User: The target is an ANTAR domain-containing protein from Sphingomonas.

Target sequence: MTHYTQADLEMADRHIAEGECHIVQQEALITRLRMHALSTEEAEKLLALFNSTQTGHRAHRVAIAAALEADALSADSDEVAPRFRDDRAP

Starting nanobody, numbered sequentially along the chain: EVQLVESGGGLVQTGDSLRLSCAASGSSYEGWLWAWFRQAPGKQRELVARVTWDGTKRYADFAKVRFTISRDTAKQTVYLQMSSLRPEDTAVYYCAVMYGNKMYWGQGTQVTVSS

Here is the predicted structure of the unmutated complex.
């Protein structure tokens, strides 16, 4: 199981944000090509690649977030030796 | 150069609706893609919705049901209609325009959704 940190989650979020901008840029390019009656075939193939890559980034973020949540739950539920507090009472 | 002016943000309660507006100025509007992004404190900015020049609208998964992007070409204005608002929608919302290879950004408008 890969150990992840909060920094890994922040990096994943950065990659997702960058990918969103690339997708928007590519969508705008495709629209301009259509307006000028130019072929969009290669630009659409690249957009499909950007979308596929983005799906991977989001899946990776999901894995990181789940691992961090599992680590937090383990820390909260770490077994502590029973305290022997019974005794004594004023 | 493109100047973007957002408006319509504010403090609302869970379940309320809110309509954001973004007006653009500039010498050419052909080929523009309009987008809304949002950024909550401590988080990366995320895409909410966008509409291409040909009118095609696309949404992030979290926005598909509750948010609608629309455009008034006569006013050179894009809107984001948000309904059923939740505390997790609290963020600064940014209007953006893609023209050429450049993305132009507004200054942002704060949306705060209280419980």
């Amino acid at each position: 199981m890969t150990h992840y940190t909060q920094a890994d989650l922040e990096m994943a979020d950065r990659h997702i944000a960058e990918g969103e901008c690339h997708i928007v840029q590519q969508e705008a390019l495709i629209t301009r090509l259509r307006m000028h009656a130019l072929s969009t075939e290669e630009a659409e193939k690249l957009l499909a690649l950007f979308n596929s890559t983005q799906t991977g980034h989001r899946a990776h973020r999901v894995a990181i977030a789940a691992a961090l949540e599992a680590d937090a739950l383990s820390a909260d539920s770490d077994e502590v030796a029973p305290r022997f507090r019974d005794d004594r009472a004023p | 150069e493109v100047q973007l002016v957002e408006s319509g943000g504010g403090l609302v309660q869970t379940g309320d609706s809110l309509r954001l507006s973004c007006a653009a100025s500039g010498s050419s509007y052909e080929g523009w893609l309009w987008a809304w992004f949002r950024q909550a404190p401590g988080k990366q900015r995320e895409l909410v919705a966008r509409v291409t020049w040909d009118g095609t609208k696309r949404y992030a998964d979290f926005a598909k049901v509750r948010f609608t992007i629309s455009r008034d070409t006569a006013k050179q204005t894009v809107y984001l209609q948000m309904s059923s608002l939740r505390p997790e929608d609290t963020a600064v919302y940014y209007c953006a325009v893609m023209y050429g290879n450049k993305m132009y950004w507004g200054q942002g408008t704060q949306v705060t959704v209280s419980s």

Expert: All structures and effects on binding here are computed predictions, with no experiment behind them.

User: What do the binder mutations p.Gly31Ala, p.Leu33Val and p.Arg50Lys do?

Expert: Predicted binding is much weaker, with no reliable pose. In the starting design, CDR1's Gly31 grazes target Arg32 and Met35, Leu33 rests against target Val24, Glu27 and Ala28, and CDR2's Arg50 forms a salt bridge with that glutamate. Any of the three changes could be responsible.

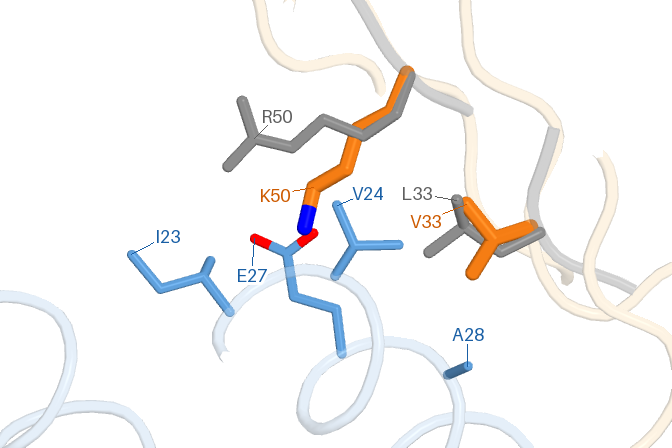
Mutations p.Leu33Val and p.Arg50Lys overlaid on the starting pose near target Val24 and Glu27, with old side chains gray, new ones orange and target residues blue. These views use one predicted model apiece and draw its polar contacts as dashes; the discussion ignores those that don't recur across predictions.

User: And p.Arg50Lys with p.Gly100His?

Expert: The modelled interaction gets much weaker, and its geometry is uncertain. Lysine keeps the charge but lacks arginine's forked tip for pairing with target Glu27. Histidine also adds bulk in CDR3, where Gly100 skims target Arg32.

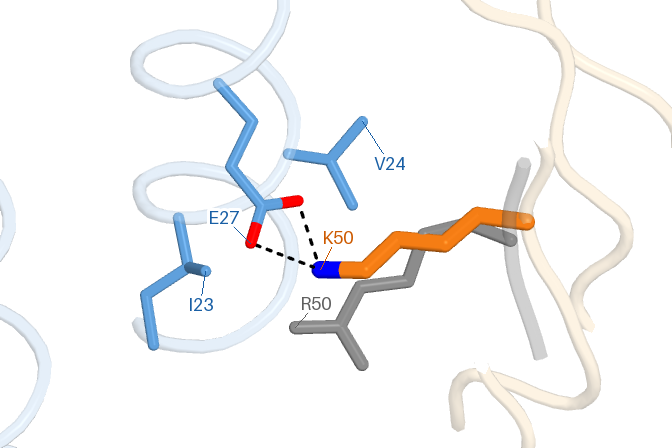
Mutation p.Arg50Lys beside target Ile23, Val24 and Glu27.

User: What about p.Glu30Gly, p.Gly31Ala and p.Leu33Pro in CDR1?

Expert: This candidate is expected to be a much weaker binder, and cannot be placed confidently. Glycine removes the side chain lying against target Met35, while proline may distort the backbone facing target Val24 and Ala28.

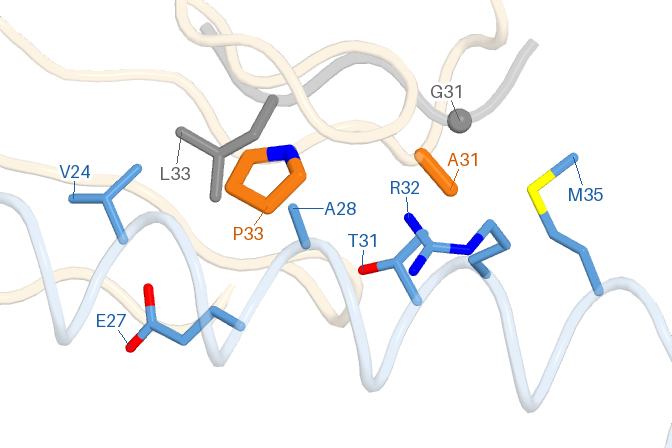
Mutations p.Leu33Pro and p.Gly31Ala near target Val24, Ala28 and Met35.

User: How do p.Glu30Ile, p.Gly31Phe and p.Asp54Gln fare?

Expert: Predicted binding is far weaker, without a dependable pose. Neutral glutamine cannot reproduce the salt bridge from CDR2's Asp54 to target Arg34, and the two CDR1 replacements might crowd target Met35.

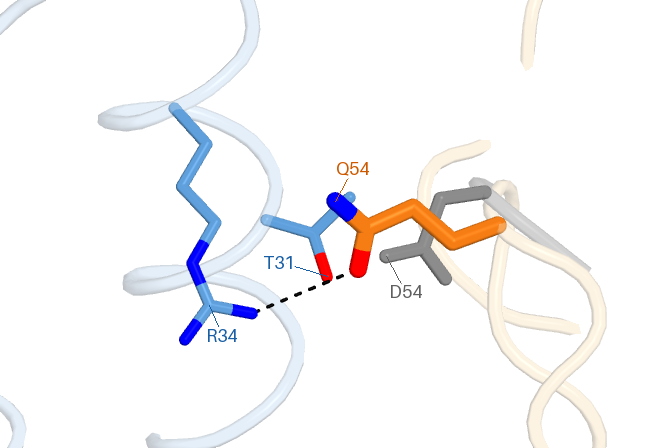
Mutation p.Asp54Gln beside target Thr31 and Arg34.

User: What happens with p.Gly31Asp and p.Arg50Asn?

Expert: The modelled interaction becomes much weaker, and no trustworthy arrangement emerges. Short, neutral asparagine gives up the salt bridge to target Glu27, although the aspartate near target Arg32 could also contribute.

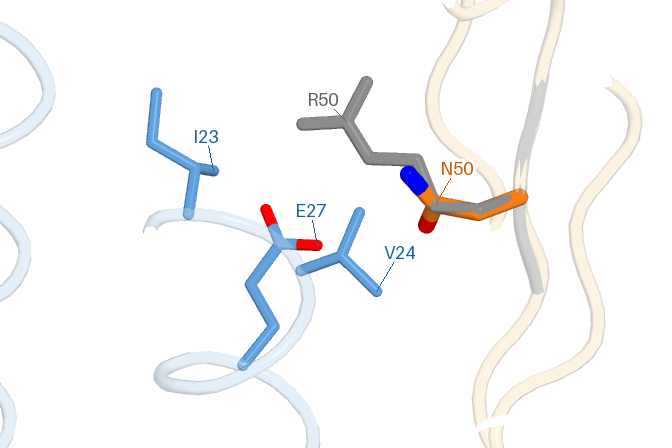
Mutation p.Arg50Asn overlaid on the starting pose near target Val24 and Glu27.

User: Take p.Gly31Arg, p.Leu33Tyr and p.Thr52Val.

Expert: Predicted binding is weaker. Tyr33 keeps leucine's contacts and adds a hydrogen bond to target Glu27, but Arg31 finds no steady partner. In CDR2, Val52 only brushes Glu27, losing threonine's light touch on target Thr31. Binder Trp53 trades target Met35 for Arg34, and binder Arg58 stops lying against Glu27. These losses may outweigh the new bond.

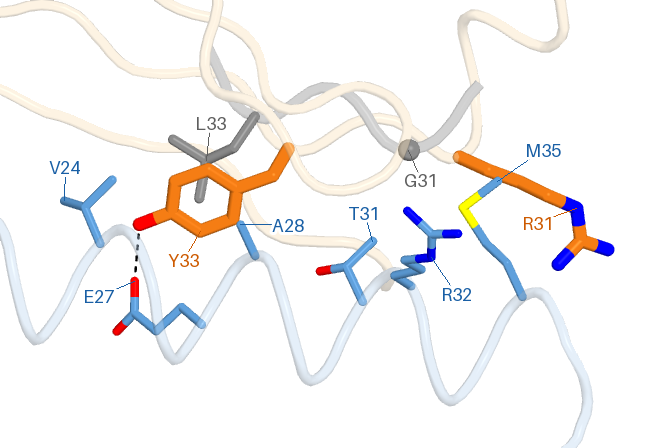
Mutations p.Leu33Tyr and p.Gly31Arg near target Glu27, Arg32 and Met35.

User: What of p.Leu33Val with p.Arg58Phe?

Expert: A much weaker binder is expected. Val33 retains leucine's contacts, but CDR2's Phe58 hardly reaches target Glu27, where arginine made a salt bridge, so the missing charge is the likelier cause. Binder Leu47 also loses its backbone hydrogen bond to target Glu20 and its contact with Val24, and binder Glu30 leaves target Met35. Binder Phe37 and Trp105 gain target Cys21, apparently without compensating.

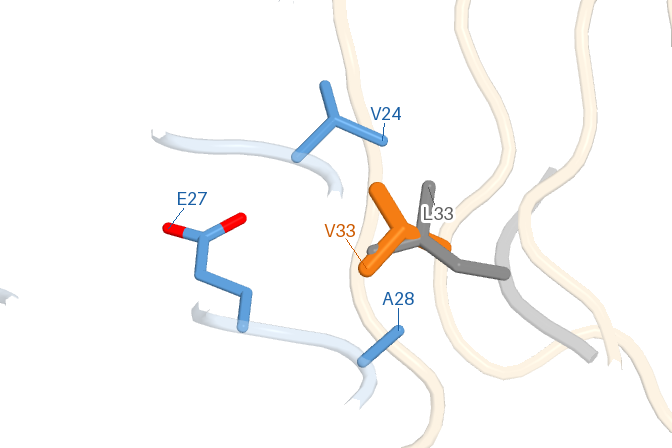
Mutation p.Leu33Val beside target Val24, Glu27 and Ala28.

User: And p.Thr52Leu with p.Met103Ile?

Expert: The modelled interaction gets stronger, making this candidate the current lead. Leu52 only grazes target Glu27, while CDR3's Ile103 meets target Cys21 and Gln25 instead of methionine's partner, Val24. Binder Phe37 gains target Cys21 and binder Tyr99 gains target Arg32, though binder Met98 loses target Gln25 and Ala28. A better hydrophobic fit around Cys21 is plausible, but neither mutation appears alone.

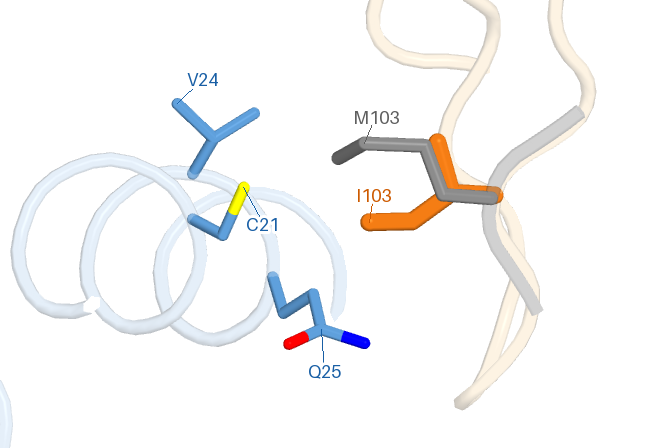
Mutation p.Met103Ile beside target Cys21, Val24 and Gln25.

User: On that lead, what do p.Arg58His, p.Gly100Ser and p.Ile103Leu do?

Expert: Predicted binding is much weaker, leaving the pose in doubt. Histidine, shorter and mostly neutral, probably cannot replace arginine's salt bridge to target Glu27. Leu103 also reshapes the side chain facing target Cys21 and Gln25, and Ser100 enlarges a residue near target Arg32.

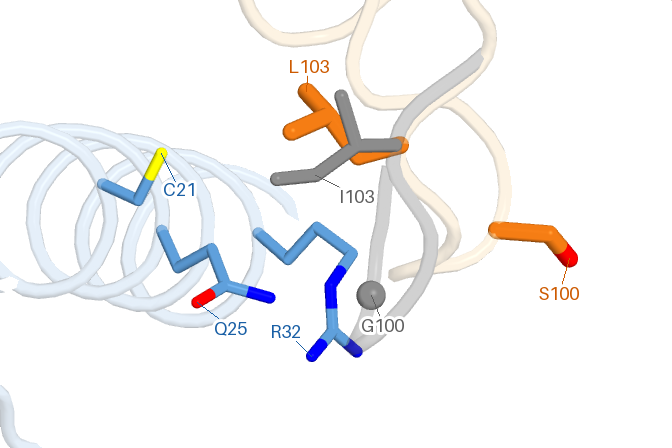
Mutations p.Ile103Leu and p.Gly100Ser overlaid on the lead's pose near target Cys21, Gln25 and Arg32.

User: How about p.Arg50Pro and p.Tyr99Arg?

Expert: This is expected to be a far weaker binder, with no convincing placement. Proline removes a salt bridge to target Glu27 and may disturb the strand. In CDR3, arginine brings a possibly repulsive charge to where tyrosine leans on target Arg32.

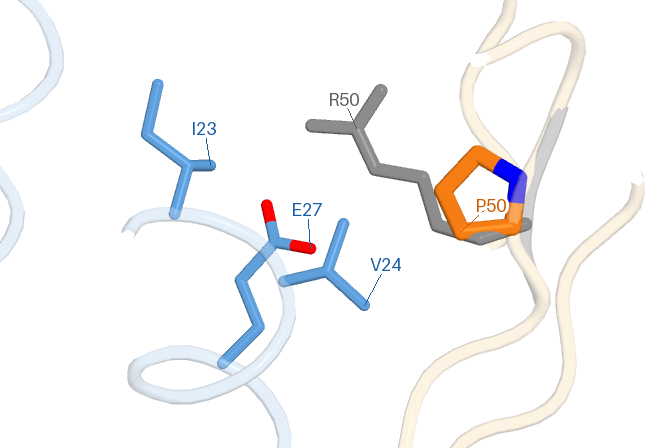
Mutation p.Arg50Pro overlaid on the lead's pose near target Val24 and Glu27.

User: What comes of p.Arg50Phe, p.Leu52Arg and p.Asn101Lys?

Expert: The modelled interaction gets far weaker, and the pose is unresolved. Phenylalanine cannot form a salt bridge with target Glu27, and an arginine at nearby position 52 does not rescue the candidate. Lysine might also unsettle the backbone hydrogen bond between CDR3's Asn101 and target Gln25.

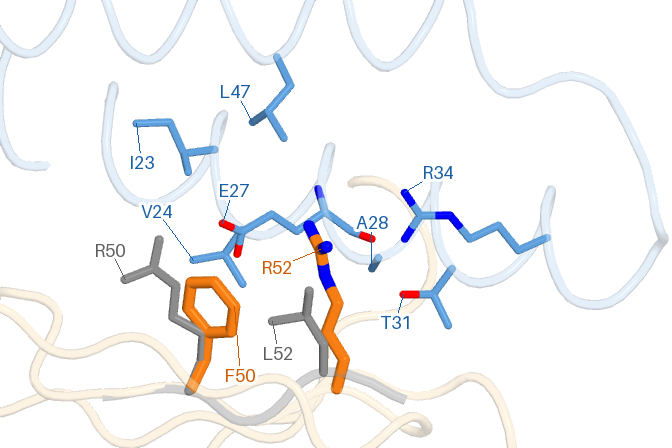
Mutations p.Arg50Phe and p.Leu52Arg overlaid on the lead's pose near target Glu27, Thr31 and Arg34.

User: Consider p.Glu30Ser, p.Leu52Asp and p.Met98Leu.

Expert: Predicted binding is much weaker, with no firm pose. Asp52 puts negative charge near target Glu27, and branched leucine may suit target Val24 less well than CDR3's flexible Met98. Binder Glu30 only skims target Met35 in this lead, so its replacement may matter less.

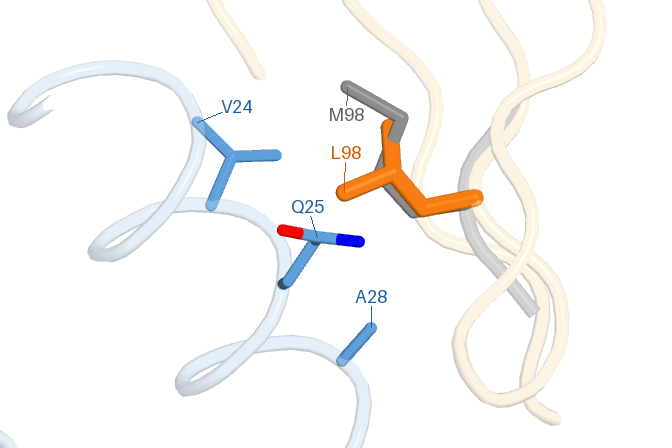
Mutation p.Met98Leu overlaid on the lead's pose near target Val24, Gln25 and Ala28.

User: And p.Trp53Arg with p.Met98Ser?

Expert: Expect a much weaker binder, whose position is uncertain. Trp53 covers target Thr31 and Met35, and Met98 covers target Val24. Charged arginine and small, polar serine probably sacrifice both hydrophobic contacts.

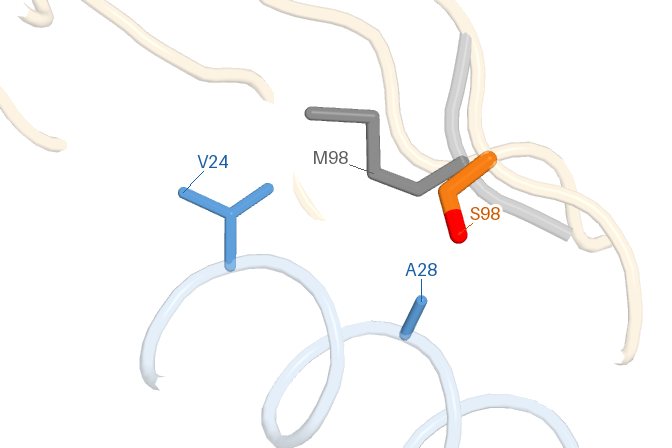
Mutation p.Met98Ser overlaid on the lead's pose near target Val24 and Ala28.

User: What do p.Leu33Val, p.Tyr99Asp and p.Gly100Ser do together?

Expert: Predicted binding is stronger, and this becomes the current lead. Val33 keeps target Val24 and Ala28 but releases Glu27. Asp99 exchanges tyrosine's contact with target Arg32 for a backbone hydrogen bond to target Gln25, which binder Asn101 loses. Ser100 settles against target Leu29, binder Met98 gains target Cys21, and binder Trp53 leaves target Thr31. CDR3 may sit better, though no single mutation can take the credit. Val33 and Ser100 also appear in weaker candidates, so their effects need judging in context.

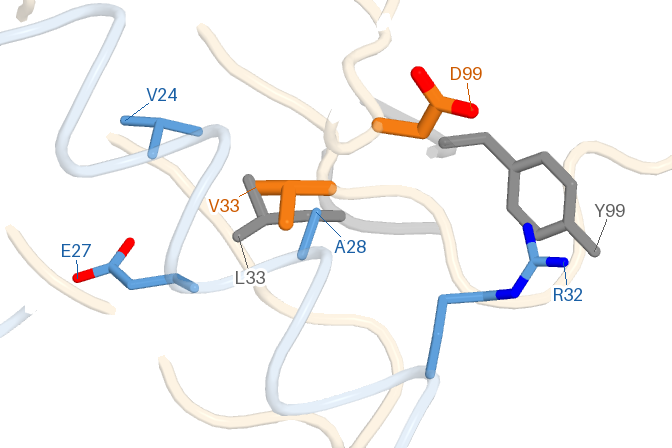
Mutations p.Leu33Val and p.Tyr99Asp near target Val24, Ala28 and Arg32.

User: From there, what about p.Gly31Ile, p.Leu52Arg and p.Asn101His?

Expert: The modelled interaction gets much weaker, with no credible pose. Gly31 lies close to target Ala28, Thr31, Arg32 and Met35, so isoleucine may not fit. Arginine replaces a leucine now nestled against target Glu27, and histidine replaces an asparagine that just brushes target Gln25.

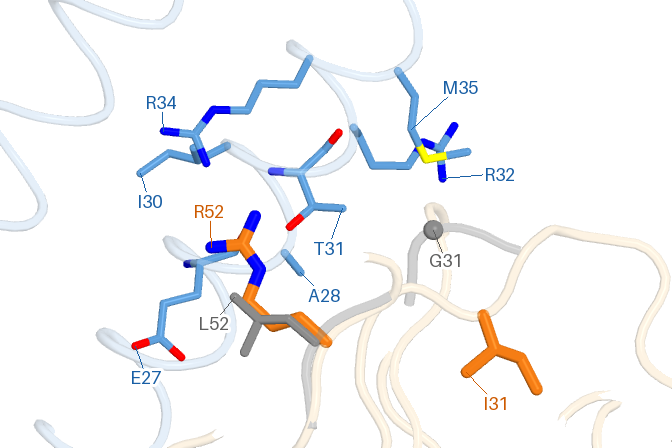
Mutations p.Leu52Arg and p.Gly31Ile overlaid on the lead's pose near target Glu27, Thr31 and Met35.

User: And p.Arg50Tyr with p.Trp53Arg?

Expert: Predicted binding is far weaker, and the arrangement is unreliable. Tyrosine replaces an arginine that touches target Val24 and pairs with Glu27, while Arg53 removes the aromatic ring against target Met35. Either loss could matter.

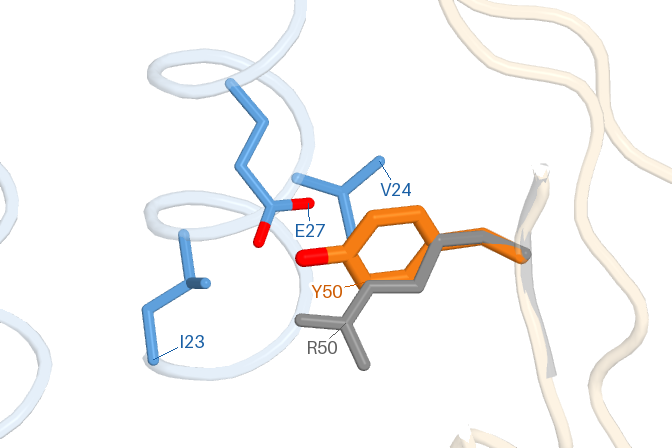
Mutation p.Arg50Tyr overlaid on the lead's pose near target Ile23, Val24 and Glu27.

User: Which design is best overall, and what does this target want?

Expert: The best carries p.Leu33Val, p.Thr52Leu, p.Tyr99Asp, p.Gly100Ser and p.Met103Ile. It is expected to be a much stronger binder than the start, with a confidently modelled interface.

Final sequence: EVQLVESGGGLVQTGDSLRLSCAASGSSYEGWVWAWFRQAPGKQRELVARVLWDGTKRYADFAKVRFTISRDTAKQTVYLQMSSLRPEDTAVYYCAVMDSNKIYWGQGTQVTVSS

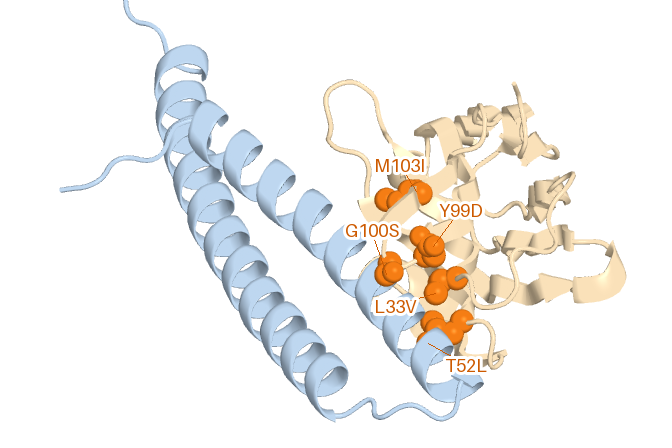
The whole final complex, target pale blue and binder pale orange, with side chains that differ from the start as orange spheres.

The predictions favor arginines at binder positions 50 and 58, both paired with Glu27 on the target's helical face, and Leu52 alongside. They favor hydrophobic cover for target Cys21, Val24 and Ala28 from binder Val33, Phe37, Leu47, Met98 and Ile103, with binder Trp53 and Glu30 against target Met35. Backbone hydrogen bonds link binder Leu47 to target Glu20 and binder Asp99 to target Gln25. Small Ser100 meets target Leu29, and framework Gln44 rests on target Asp13 and Arg14.

They disfavor replacing either arginine, enlarging binder Gly31, putting charge at binder position 52, or giving up Trp53 or Met98. Because every candidate combines mutations, these preferences for individual positions remain inferences.